# An antibody Fv against ribosomal protein bS20

The binder covers a short loop and the exposed faces of two helices on bS20, a small ribosomal subunit protein from a Bacteroidota bacterium. The loop presents threonine, aspartate and proline, while the helices mix alanine and leucine with histidine and basic residues.

Target: MAAPTKKKKKTARSKSALKRQRQIERRRARNLVWKAKLRQALRALRKETDPTKLPQLLRAAHSIIDRVARRNIIHRNKAARYKSRLAHWVAQRLANRSA

Starting Fv: VH: QVQLQQSGPGLVKPSGTLSLTCAVSGASINGFSWWSWVRQSPGRGLEWIGGISYKGNTKYSPSLKSRVTMSVDQPKNQFSLHLTSVTAADTAVYYCARIPGKTDYWGQGTLVTVSS VL: DIQLTQSPSSLSVSVGDRVTITCRASQAIYRLLAWYQQKPGKAPKLLLYAADIFGSGVPSRFSGSGSGTDFTLTISSLQPEDFATYYCQHFLYPGFFGGGTKVEIK

All structures and binding outcomes here are computational estimates, and none has been measured. H: and L: mark the binder's heavy and light chains, each numbered sequentially; unprefixed residues belong to the target. Each trial is compared with the parent sequence, the best design up to that point.

## CDR-H1 and CDR-H3

With H:p.Pro100Tyr, predicted binding comes out weaker than for the parent sequence. The proline has no stable target contact, and the variant cannot be placed reliably. Exchanging a rigid residue for a bulky one may disturb CDR-H3.

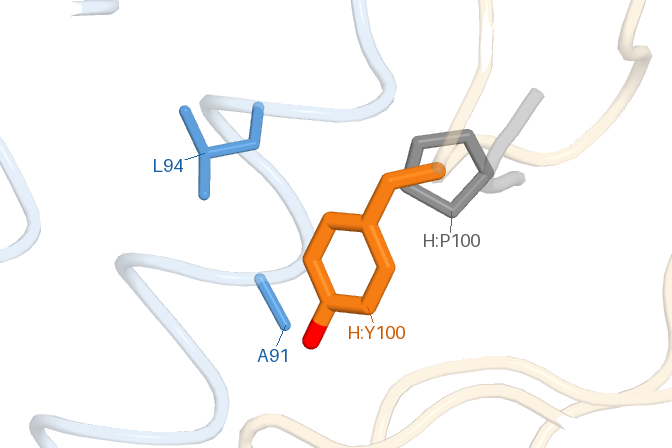
H:p.Pro100Tyr near Ala91 and Leu94, with the old side chain gray, the new one orange and target residues blue. Only one of the repeated predictions is pictured each time, with dashes for its possible hydrogen bonds; only those that persist from model to model count as bonds in the text.

Introducing H:p.Trp34Met raises predicted affinity, and the mutation is kept. Tryptophan rests against Pro51 and Thr52, methionine against Thr52 alone. Meanwhile H:Asn57 reaches Thr52, H:Pro100 meets Leu94, and H:Lys102 forms a main-chain hydrogen bond with Ala95. The slimmer, flexible side chain may let neighbouring loops settle closer.

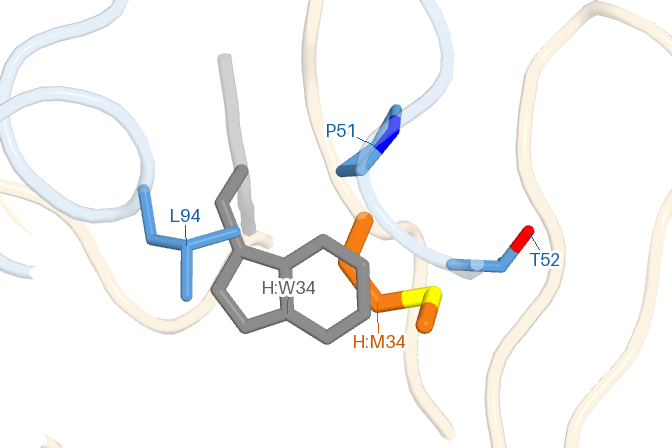
H:p.Trp34Met with Pro51, Thr52 and Leu94.

If H:p.Thr103Asp were made, binding would probably be about the same. Neither residue holds a contact with the target, so the added charge has no evident partner. Threonine stays.

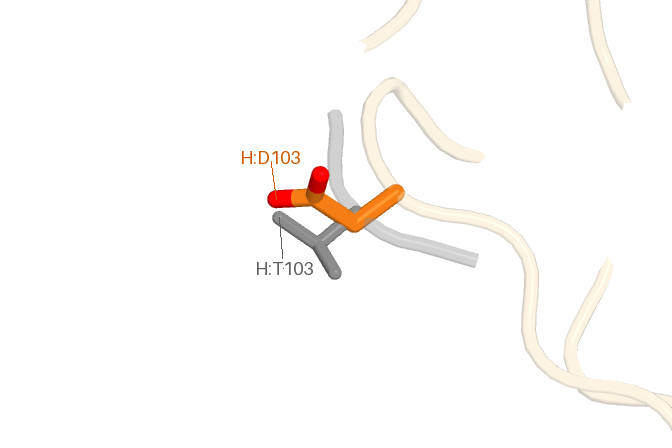
H:p.Thr103Asp, with no target residue close enough to draw.

## CDR-L1 and the rim of the site

With H:p.Ser33Gly, H:p.Lys55Asn, L:p.Arg31Ala and L:p.Leu32Asn together, predicted binding comes out far weaker, and no dependable complex emerges. In the parent sequence, H:Ser33 grazes Pro51 and Arg97, H:Lys55 hydrogen-bonds to Thr49, L:Arg31 lies against Ala87 and His88, and L:Leu32 covers Pro55, Leu58, Val90 and Ala91. Losing nonpolar cover could be costly, but no single mutation can be blamed.

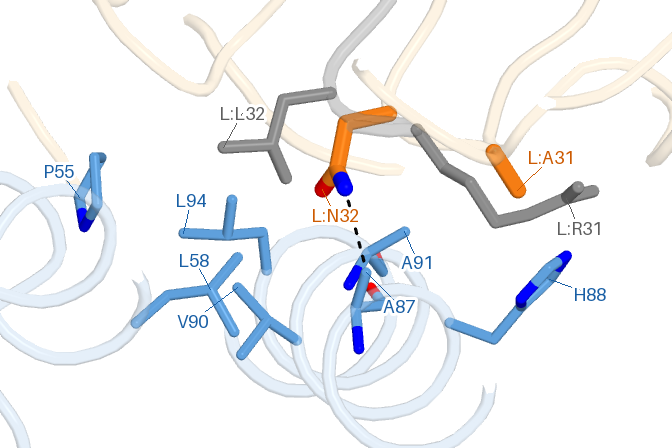
L:p.Leu32Asn and L:p.Arg31Ala with Pro55, Leu58, Ala87, His88, Val90 and Ala91.

Introducing L:p.Leu32His lowers predicted affinity. Histidine keeps Val90 and Ala91 and hydrogen-bonds to the backbone of Ala87, but gives up Pro55 and Leu58. Contacts elsewhere rearrange, with H:Pro100 leaving Leu94. This hydrophobic patch appears to suit leucine better than a polar side chain, even one that finds a hydrogen bond.

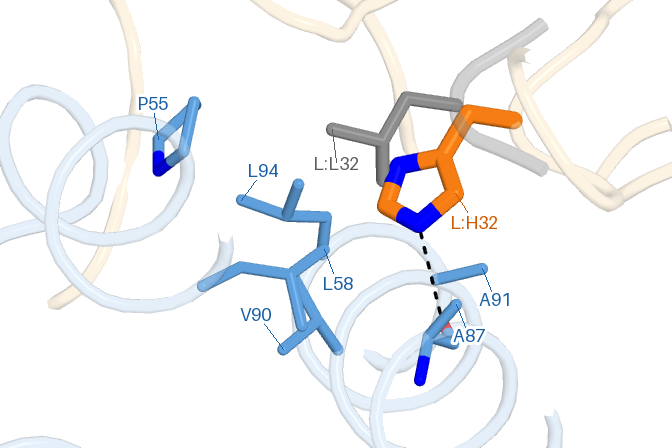
L:p.Leu32His with Pro55, Leu58, Ala87, Val90 and Ala91.

If L:p.Pro94Asn were made, binding would probably be improved, so it joins the parent sequence. Proline makes no lasting contact, and asparagine only brushes Arg59, but the binder shifts. L:Tyr30 gains Lys83 and Ser84, and H:Lys102 settles against Ala95, while some CDR-H2 contacts with Pro51 and Thr52 lapse. The benefit may come from freeing the CDR-L3 backbone.

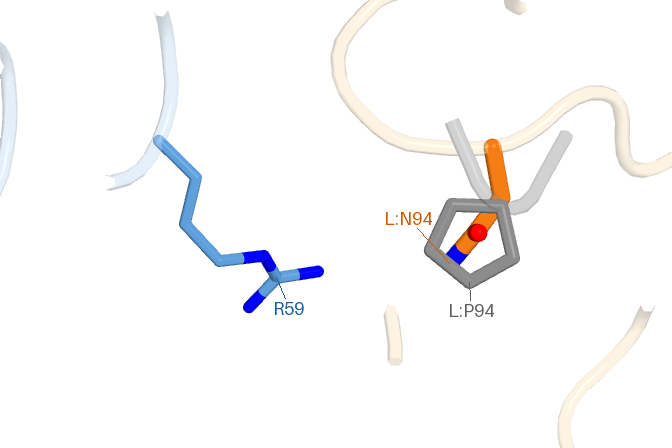
L:p.Pro94Asn near Arg59, with the old binder laid onto the new pose.

With H:p.Phe32Gly, H:p.Lys59Asn, H:p.Ile99Leu and L:p.Phe54Leu together, predicted binding comes out stronger, and all four are carried forward. Glycine surrenders the phenylalanine's broad contact with Thr49, Asp50, Pro51, Leu54, Arg93 and Leu94, merely skimming Pro51 and Arg97. H:Asn59 lightly touches Thr52, as lysine did, plus Pro55 and Gln56. The two new leucines, like their predecessors, lack stable target contacts.

Elsewhere, H:Met34 gains Pro51, H:Pro100 gains Leu94 and L:Phe91 gains Pro55, while L:Tyr49 releases Ala91 and Ala95. The binder may seat better overall, but the credit cannot be assigned to one mutation.

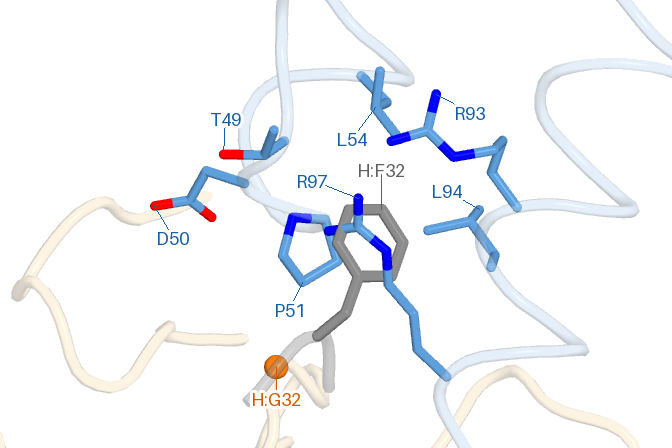
H:p.Phe32Gly with Thr49, Asp50, Pro51, Leu54, Arg93, Leu94 and Arg97.

## CDR-L3 and its neighbouring loops

Introducing L:p.Tyr93Trp lowers predicted affinity. Tyrosine lies along Leu58, Arg59 and His62, hydrogen-bonding to His62 and, through its own backbone, to Gln56. Tryptophan retains only Arg59. L:Phe91 also loses Pro55, although L:Tyr49 recovers Ala91 and Ala95. The larger ring, with no hydroxyl, seems a poorer match for this helix face.

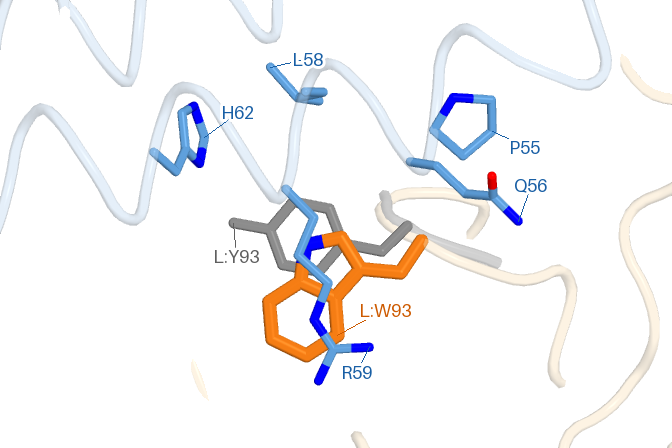
L:p.Tyr93Trp with Pro55, Gln56, Leu58, Arg59 and His62.

If H:p.Thr103Asp were made in the present parent sequence, binding would probably again be unchanged. Aspartate just reaches Ser98, where threonine has no settled contact. So marginal a touch apparently adds little, and it is not adopted.

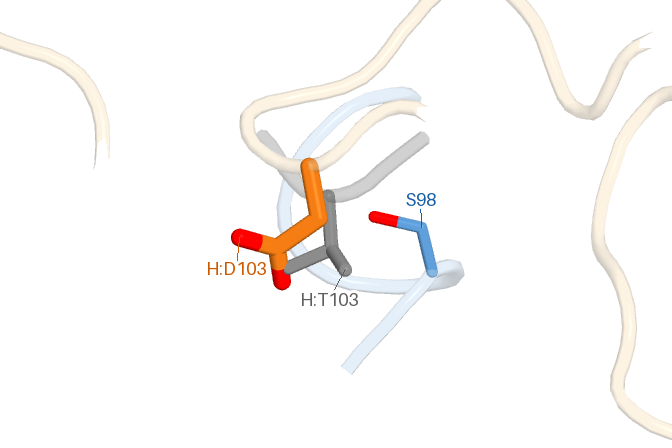
H:p.Thr103Asp near Ser98.

With H:p.Met34Leu, H:p.Thr103Asp, L:p.Arg31Ala and L:p.Tyr93Pro together, predicted binding comes out far weaker. H:Leu34 keeps Pro51 but loses Thr52, and H:Asp103 finds no partner. L:Ala31 still touches His88 but lacks the parent's backbone hydrogen bond to it, while L:Pro93 retains only Arg59. Losing the tyrosine is a plausible cause, given the tryptophan result, though this trial does not isolate it.

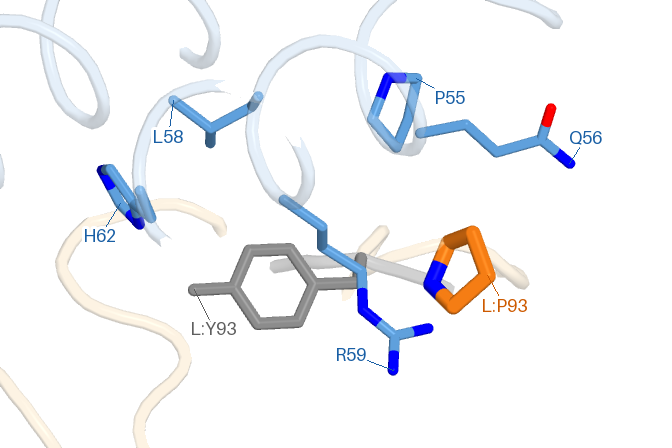
L:p.Tyr93Pro with Pro55, Gln56, Leu58, Arg59 and His62.

Introducing L:p.Tyr30His keeps predicted affinity about level. Histidine preserves the contacts with Lys83, Ser84 and Ala87 but loses His62, suggesting that a smaller ring covers what matters here. The parent sequence retains tyrosine.

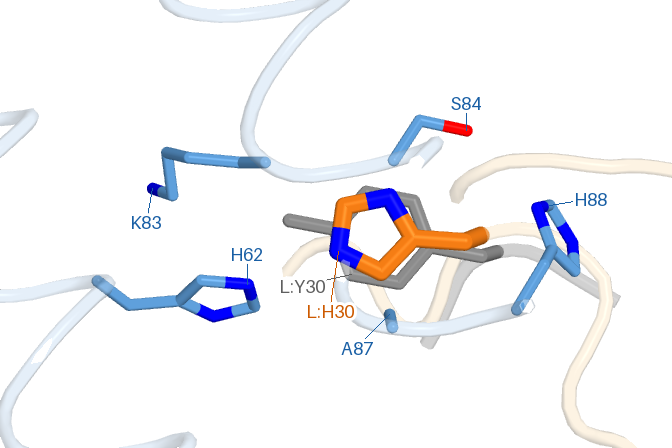
L:p.Tyr30His with His62, Lys83, Ser84, Ala87 and His88.

If L:p.Tyr93Ile were made, binding would probably be severely compromised. Isoleucine touches only Arg59, forfeiting Leu58 and the hydrogen bonds to Gln56 and His62, and L:Phe91 again leaves Pro55. Hydrophobicity alone seems insufficient: none of the replacements reproduces tyrosine's combination of ring shape and polar tip.

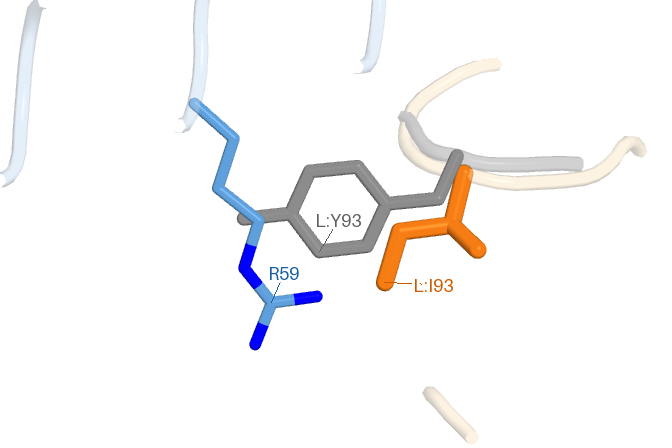
L:p.Tyr93Ile near Arg59, with the old binder laid onto the new pose.

## CDR-H2 and the flanking contacts

With H:p.Ser53Glu, H:p.Asn57Tyr, L:p.Tyr30Trp and L:p.Arg31Trp together, predicted binding comes out far weaker, and the model finds no trustworthy placement. In the parent sequence, H:Ser53 and H:Asn57 hydrogen-bond to Asp50, while the light-chain pair covers the helix from Lys83 to His88. Glutamate could repel Asp50 and the larger rings could crowd the interface, but these effects cannot be separated.

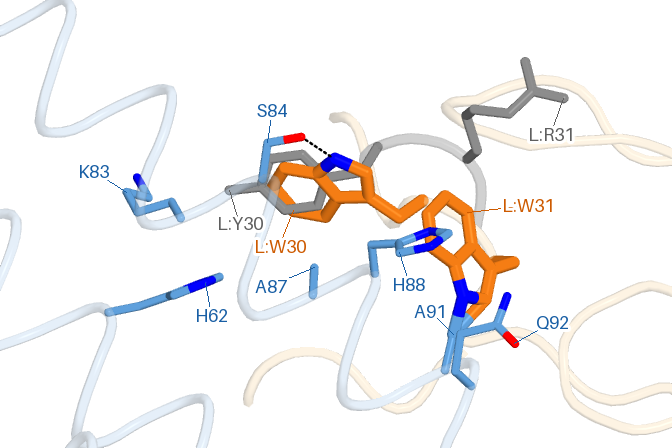
L:p.Tyr30Trp and L:p.Arg31Trp with His62, Lys83, Ser84, Ala87 and His88.

Introducing H:p.Ser53Thr, H:p.Thr58Val, L:p.Tyr30Lys and L:p.Arg31Leu lowers predicted affinity sharply, also leaving the binding position uncertain. H:Thr58 only grazes Thr52 beforehand, but the other mutations alter established contacts. Threonine adds a branch beside Asp50, lysine brings positive charge toward Lys83, and leucine replaces the partner of His88. Any of these might contribute.

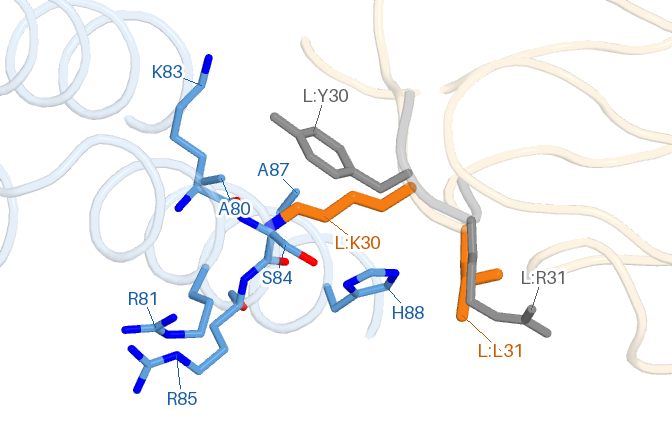
L:p.Tyr30Lys and L:p.Arg31Leu with Lys83, Ser84, Ala87 and His88, the variant laid onto the earlier design's pose.

If H:p.Thr58Ser were made, binding would probably be unaffected. Both residues skim Thr52, and serine also brushes Gln56. The methyl group seems dispensable at this edge, and the parent sequence stands.

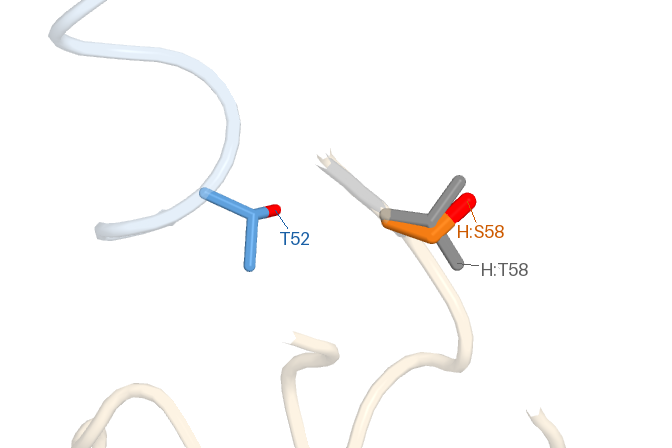
H:p.Thr58Ser near Thr52.

With H:p.Arg98Ser, predicted binding comes out about equal to that of the parent sequence. Arginine's faint contacts with the target's Ser98 and Ala99 disappear at no evident cost, suggesting that they contribute little. The mutation is not retained.

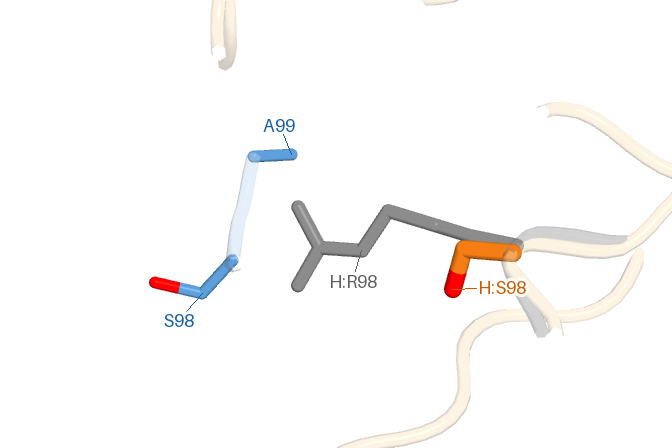
H:p.Arg98Ser near the target's Ser98 and Ala99.

Introducing H:p.Ser53Asn lowers predicted affinity greatly, so serine stays. Asparagine preserves the hydrogen bond to Asp50 and the contact with Thr52, even adding a hydrogen bond to the latter. However, H:Met34 loses Pro51, and H:Asn57 loses its close fit against Asp50 and its backbone bond to Thr52. A larger residue may displace its neighbours, which would also fit the trials containing glutamate or threonine here.

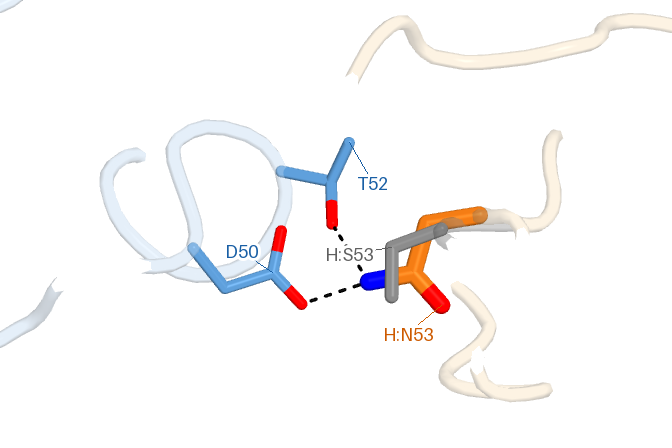
H:p.Ser53Asn with Asp50 and Thr52.

## The complete interface

The best design carries H:p.Phe32Gly, H:p.Trp34Met, H:p.Lys59Asn, H:p.Ile99Leu, L:p.Phe54Leu and L:p.Pro94Asn. Its interface is modelled with confidence, and its predicted binding is far stronger than that of the starting Fv.

Final Fv: VH: QVQLQQSGPGLVKPSGTLSLTCAVSGASINGGSMWSWVRQSPGRGLEWIGGISYKGNTNYSPSLKSRVTMSVDQPKNQFSLHLTSVTAADTAVYYCARLPGKTDYWGQGTLVTVSS VL: DIQLTQSPSSLSVSVGDRVTITCRASQAIYRLLAWYQQKPGKAPKLLLYAADILGSGVPSRFSGSGSGTDFTLTISSLQPEDFATYYCQHFLYNGFFGGGTKVEIK

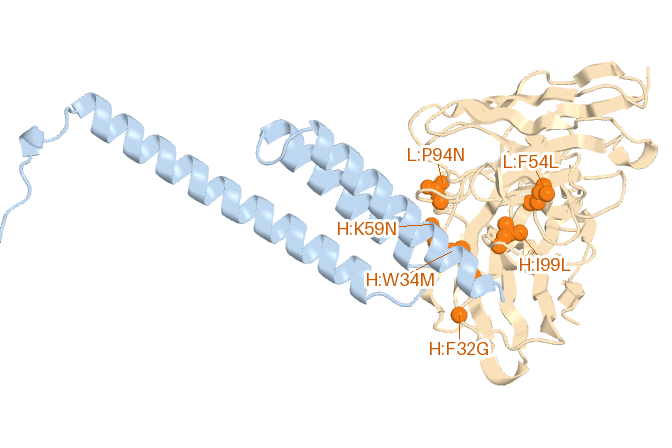
The whole final complex, with the target pale blue, the binder pale orange and side chains that differ from the start as orange spheres.

## What bS20 asks of a binder

At the loop from Asp50 to Thr52, the predictions favor compact polar partners: serine at H:53, with H:Asn57 alongside, both hydrogen-bonding to Asp50. Methionine is preferred to tryptophan at H:34, against Pro51 and Thr52.

On the helices, they favor tyrosine at L:93 for Leu58, Arg59 and His62, nonpolar leucine at L:32 near Ala87 and Ala91, and tyrosine or histidine at L:30. L:Arg31 against His88, L:Phe91 against Pro55, H:Pro100 against Leu94 and H:Lys102 against Ala95 complete the modelled interface. Asparagine is preferred to proline at L:94, while H:58, H:98 and H:103 tolerate the substitutions tried.

The predictions argue against enlarging H:Ser53, replacing L:Tyr93, making L:32 polar or putting tyrosine at H:100. They do not reward a new hydrogen bond that comes at the expense of the surrounding fit.